Editing a minibinder against a three component ABC system middle component

The target is a three component ABC system middle component from Bacillota.

Target sequence: MIPWKKRAPEIANLLNPSFCAIILYQAIQEYQKKDKDGVPFPLIYLILPIILPKNLRFKINSRTNMVIWIQRNPEILVGFAKRANNLVSFTNEAIEFLLLQGTIKIEKGKIILGDRLSRNEIKKYAEKDSEVQECLDKSRHIARWFFYMKAEENVYAAWGVRP

Starting binder: MKSRGQIAIDLFWLSRKLVREIEKQKKEKKKEKQNKELFEIDEKLREIIRKTGEMSLEEVQKKLDEVVELYKKLLKKVEKER

Co-folded model of the target and the binder:
Amino acid sequence: MIPWKKRAPEIANLLNPSFCAIILYQAIQEYQKKDKDGVPFPLIYLILPIILPKNLRFKINSRTNMVIWIQRNPEILVGFAKRANNLVSFTNEAIEFLLLQGTIKIEKGKIILGDRLSRNEIKKYAEKDSEVQECLDKSRHIARWFFYMKAEENVYAAWGVRP
Amino acid sequence: MKSRGQIAIDLFWLSRKLVREIEKQKKEKKKEKQNKELFEIDEKLREIIRKTGEMSLEEVQKKLDEVVELYKKLLKKVEKER
């Protein structure tokens, strides 16, 4: 694990495994609304590196597709691949936690929902914390972006990350 | 024993609430100590996740309940020391 003192402050405050798990759960749930077969497994590794940095998360908006948005904000790609690599272990922990809780399953290289988490309870707590609310809203938004890219290779290419 | 879904939600909220309440501390030395205490509880949670294959589901859920109680105790301490 990355030592506490070496983590970027804004990301370190969000690295709790249960919080990361809820971020991923939002994206998985939203993606599955569009594609009942579930999230291609490689896409899950791009969620935390997009959502956890406040400066990147804040700029995400619903009025453009992902490719156009990246073109308008090219600075977000600086250091992104390294951040994605550094967050692999945290994504793995969150996935394992969700599997343990029975809230997701892995089938044929895709992630699908299992037992549902209470939407009302999550909403109740998120309404009390605007950063949490933003993380969950933007997680759902990038899930829709990923779906409209049609293939995980296209998403990886757009973010400059090797699979 | 709480349901698995409720434990996940409790862990999610308590961890985030702690981050926010510790950030409100005015004394930097106390803030650093409380962040270290939070990190240690987070590490206990990570260890449980790593070792799930070595335990029954009942044992894992019991250990997760214990982590919930550790977060609650720290939160109470942080709020009192503010």

All structures and changes in binding here are computed, not measured.

Trial 1 swaps in Q6H and I9Y, and the binder is predicted to end up far weaker. Both sit in its first helix, where position 6 hardly reaches the target. I9 lies against target S118, E121, I122 and Y125. Tyrosine adds a hydrogen bond to the S118 backbone, but binder R4 and L64 lose contacts, suggesting that the larger ring disturbs the fit.

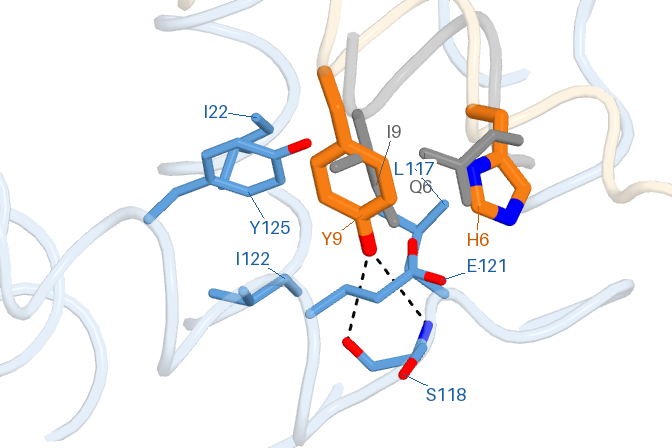
I9Y and Q6H near target S118, E121 and Y125, with old side chains gray, new ones orange and target residues blue. The close-ups each come from a single predicted structure, whose polar contacts are dashed; the text goes by what most predictions agree on, which may be fewer bonds.

Once I9R and N35Y are made in trial 2, the modelled grip is far looser than the starting design's. Arginine forms a salt bridge with target E121 but gives up isoleucine's packing on S118, I122 and Y125, probably a poor trade. Binder position 35, in the second helix, has no stable contact either way.

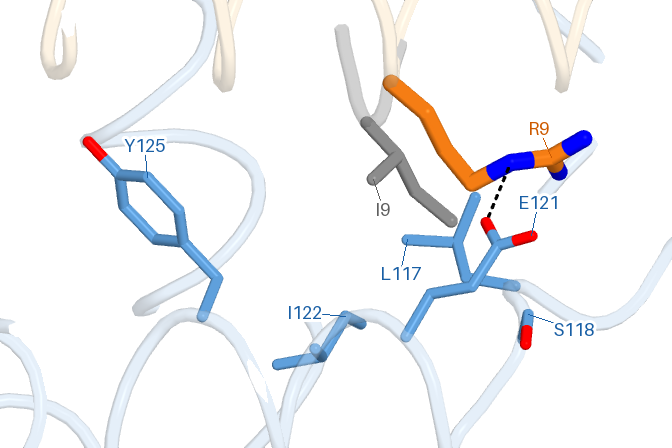
I9R near target E121, I122 and Y125.

The L11F and R46V mutant of trial 3 looks like a large step backward in the prediction. Phenylalanine keeps leucine's contact with target F97. Valine, in the second helix, is short and uncharged, and loses arginine's salt bridge to target E93, hydrogen bond to the L15 backbone and packing on M1 and F90. That seems the likelier cause.

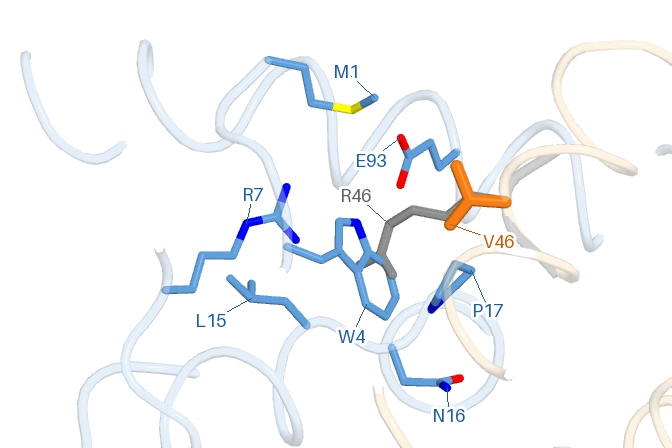
R46V near target L15, P17 and E93.

If S15E and R46H are introduced, as in trial 4, the computed verdict is severe impairment. The edits replace the binder's hydrogen-bonding serine beside target N16 and the arginine paired with target E93. The variant cannot be placed reliably, so its contacts are unknown.

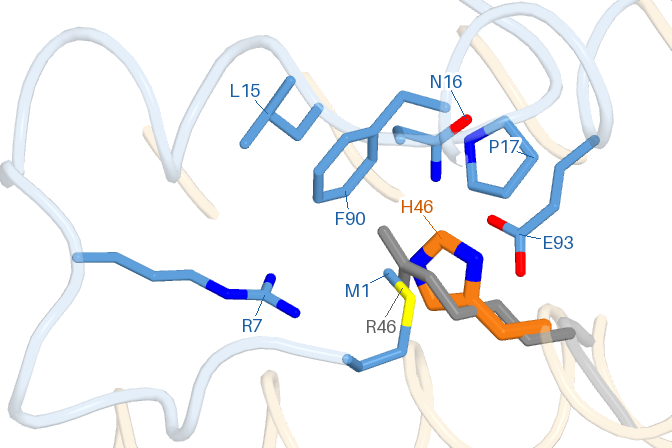
R46H near target L15, F90 and E93.

With L45Y and I49Y swapped in for trial 5, predicted binding is far weaker. Both original side chains rest on target P17, and the isoleucine also meets E93, E96 and F97. No trustworthy complex emerges, so crowding by the rings is only a guess.

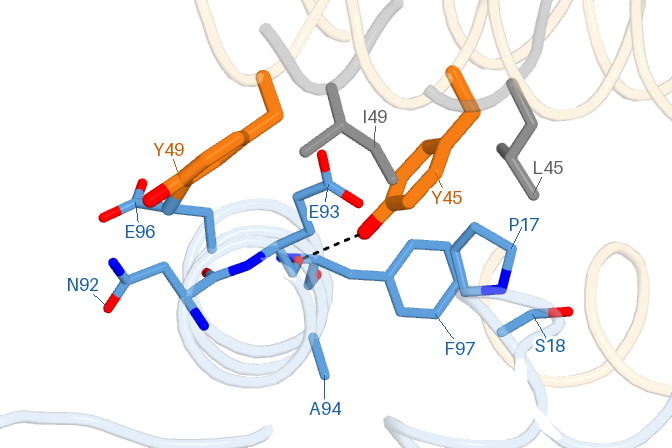
I49Y and L45Y near target P17, E93 and F97.

Once trial 6 makes S15F and D42N, the binder is expected to grip more tightly than the starting design. Phenylalanine trades serine's hydrogen bond to target N16 for packing that extends to F19. Asparagine keeps aspartate's hydrogen bond to N16 while shedding a negative charge. Either the added nonpolar contact or the neutral amide could help. Both edits enter the best design so far.

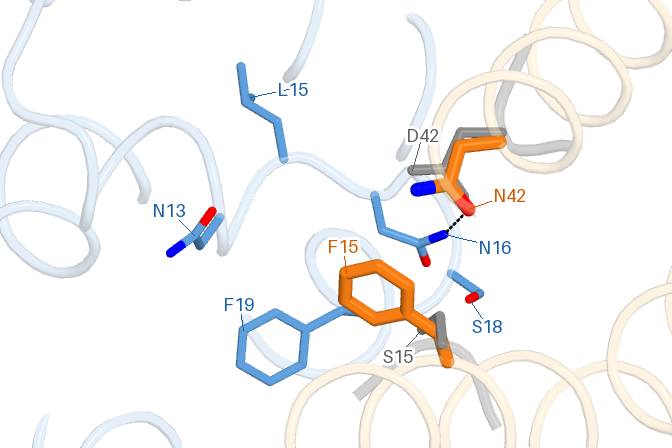
S15F and D42N near target N13, N16 and F19.

In trial 7, the W13M and I49W mutant looks like a major predicted setback. It removes the binder's ring from target Y125 and K128 and puts a bulky one in place of the compact isoleucine by P17 and F97. Either could spoil the fit, but the modelled arrangement is too uncertain to say.

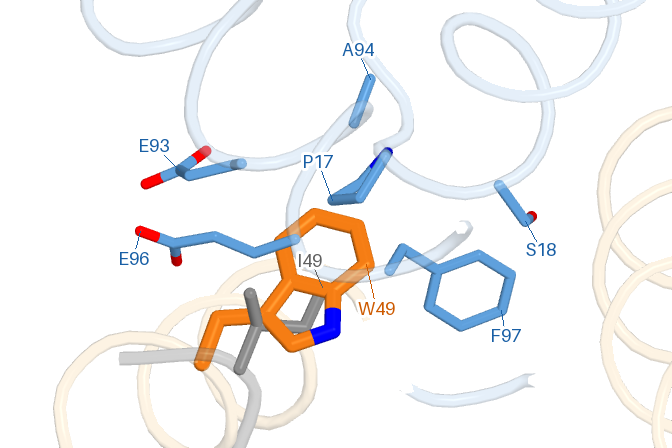
I49W near target P17, E96 and F97.

With L11E and R46V introduced in trial 8, the verdict is a steep fall in predicted binding, with no dependable placement. A charge replaces the leucine against target F97, an unfavorable pairing in general, and valine cannot maintain the salt bridge to target E93.

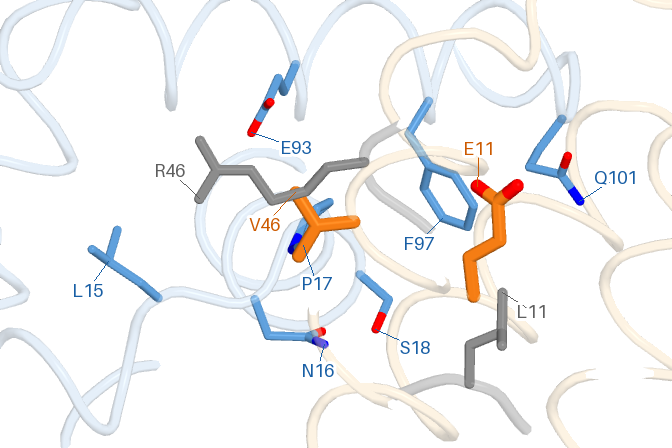
R46V and L11E laid onto the earlier design's pose, near target S18, E93 and F97.

Trial 9 swaps in F15S and T52H, giving a binder predicted to be stronger than the best design so far. The restored serine leaves target F19 and regains its hydrogen bond to N16. Histidine, in the second helix, keeps threonine's hydrogen bond to target E96 and contact with L100, and now also lies against E96. That broader contact may explain the gain, though neither edit is tested alone. Both are kept, along with D42N.

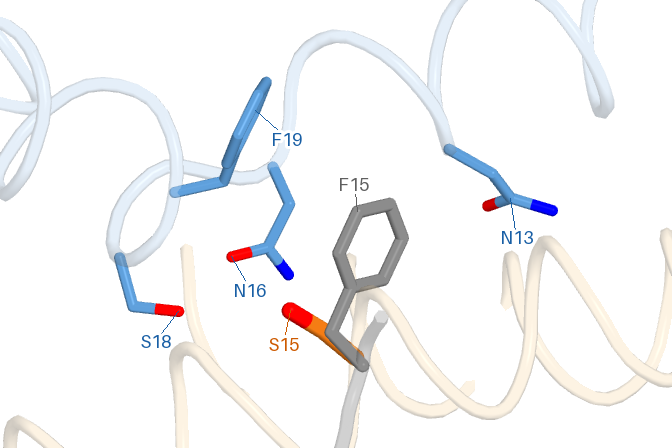
F15S near target N16, S18 and F19.

After L11N and N42R are made in trial 10, the computed grip is far looser. Asparagine offers target F97 less nonpolar surface than leucine, and a long, charged arginine replaces the amide bonded to target N13 and N16. Without a reliable structure, both explanations stay tentative.

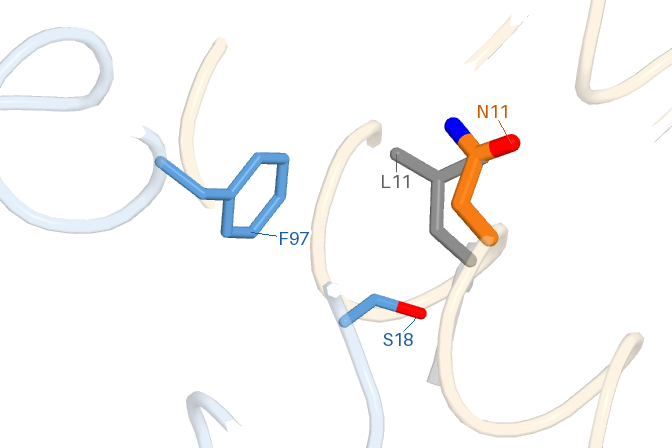
L11N laid onto the earlier design's pose, near target S18 and F97.

The F12Y and F39R mutant in trial 11 looks much worse in the prediction. Tyrosine stays among target S18, F19, I22 and V132 and adds a hydrogen bond to the I122 backbone, though burying a hydroxyl there may be costly. Arginine, in the second helix, abandons phenylalanine's contacts with target P9, A12 and N13 for W4. Either edit could be responsible.

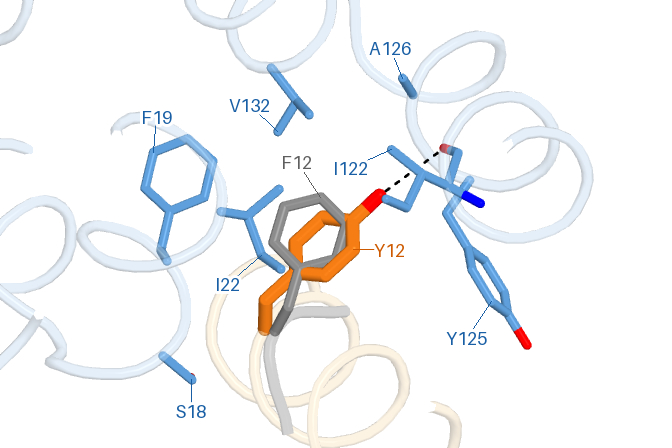
F12Y among target F19, I22, I122 and V132.

When trial 12 introduces Q6Y and I9Y, the predicted verdict is heavy impairment. Binder position 6 finds no lasting partner. Y9 keeps isoleucine's neighbors, reaches target L117 and bonds to the S118 backbone, but binder R4 and Q61 lose hydrogen bonds to target Q101. As in trial 1, extra bulk may unsettle contacts elsewhere.

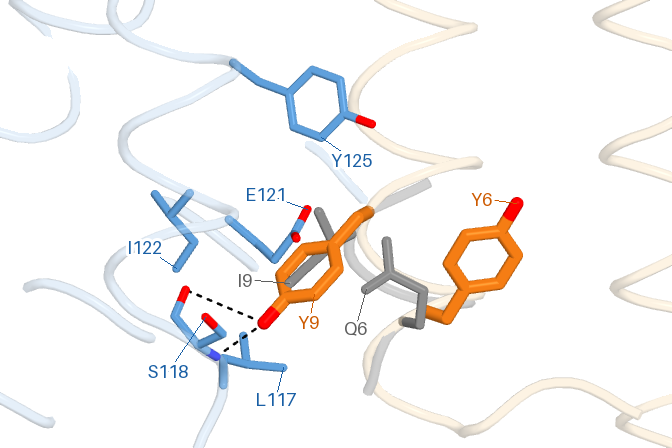
I9Y and Q6Y near target L117, S118 and Y125.

Swap in R4M and E28A for trial 13, and predicted binding stays about level with the best design so far. Methionine loses arginine's salt bridge to target D115 but rests against L100 and Q101, while binder position 28 stays out of contact. That bridge appears dispensable. Neither edit is kept.

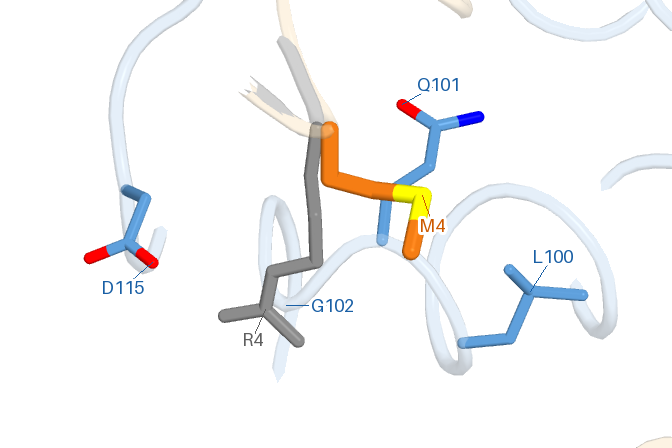
R4M near target L100, Q101 and D115.

Once L11A and F39M are made in trial 14, the binder is expected to hold far more loosely. Alanine no longer reaches target F97, and methionine retains A12 but loses P9 and N13. The whole binder shifts, perhaps because these side chains helped seat its first two helices.

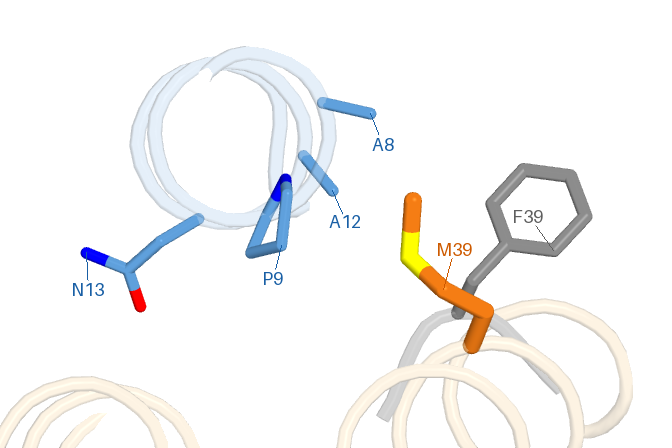
F39M near target P9, A12 and N13.

Trial 15's G5N and R46H mutant looks like a step backward in modelled binding. Where glycine only grazed target L117, asparagine packs against it and bonds to the target's R116 backbone. Histidine hydrogen-bonds to target E93 and reaches M1 and W4, but lacks arginine's salt bridge and bonds to the A12 and L15 backbone. Binder S15 also leaves target N16. These losses seem to outweigh the gains.

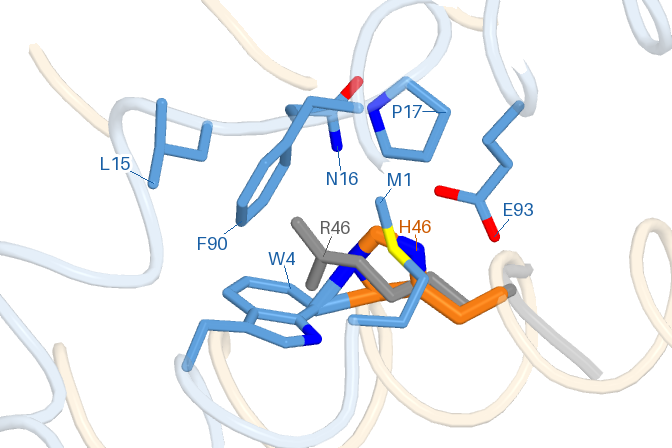
R46H near target M1, W4, P17 and E93.

If R46K and I49V are introduced, as in trial 16, the computed verdict is impairment. Lysine keeps the positive charge yet forms neither the salt bridge to target E93 nor the backbone hydrogen bonds, suggesting that arginine's forked tip matters. The smaller valine stays on target E96 and F97 but trades P17 for E93, and may share the cost.

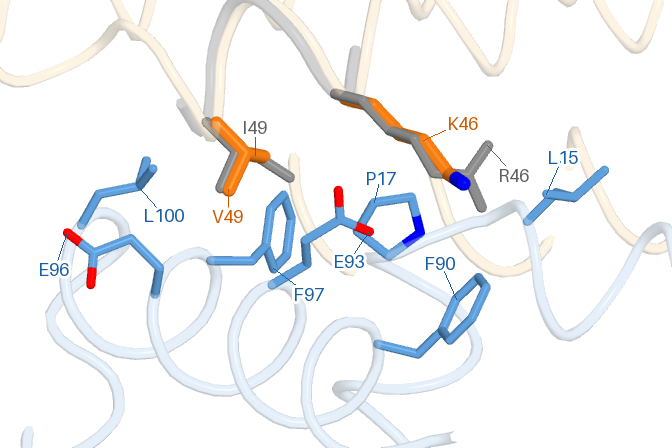
R46K and I49V near target P17, E93 and F97.

Trial 17 swaps in L11Y and F39S, and the binder comes out far weaker in the prediction. Tyrosine keeps leucine's contacts with target S18 and F97, while serine keeps P9 and N13 but loses A12. Binder R4 and R16 lose salt bridges to target D115 and E131, respectively. These changes only partly explain so large a drop.

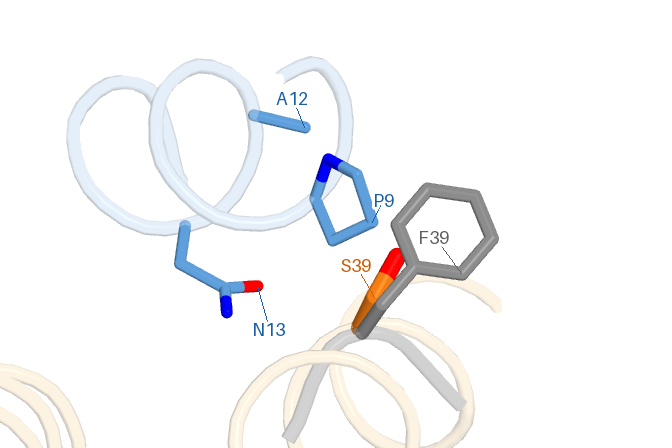
F39S near target P9, A12 and N13.

The best design overall comes from trial 9. It differs from the start only by D42N and T52H, and is predicted to bind far better.

Final binder: MKSRGQIAIDLFWLSRKLVREIEKQKKEKKKEKQNKELFEINEKLREIIRKHGEMSLEEVQKKLDEVVELYKKLLKKVEKER

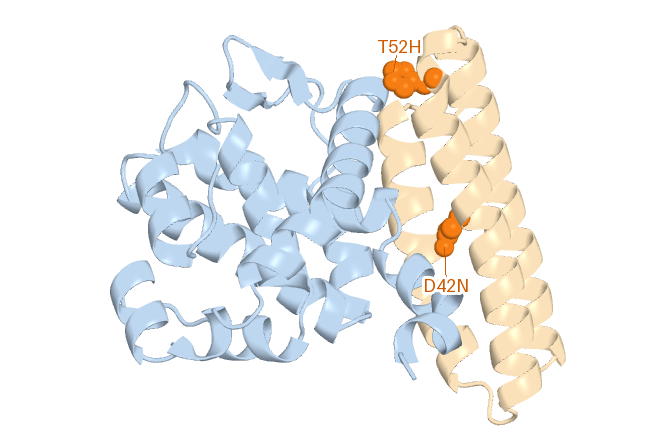
The final complex, with the target pale blue, the binder pale orange and the D42N and T52H side chains as orange spheres.

On the binder's first helix, the predictions favor closely fitted nonpolar side chains: I9 against target I122 and Y125, L11 against target F97, and F12 among target F19, I22 and V132. Binder R16 and R20 supply positive charge beside target D129 and E131. Binder position 15 accepts serine or phenylalanine, and position 4 tolerates methionine.

On the second helix, they favor aromatic F39 against target P9 and A12, aliphatic L45 and I49 over target P17, and R46 reaching target E93 and the backbone of A12 and L15. They also favor, as a pair, neutral N42 bonding to target N13 and N16, and H52 against target E96 and L100.

The predictions argue against replacing binder L11, F39 or R46, putting tyrosine or arginine at position 9, or putting large rings at position 49, although each warning rests on paired edits. A new hydrogen bond or salt bridge is no assurance of better predicted binding when established contacts are lost along the way.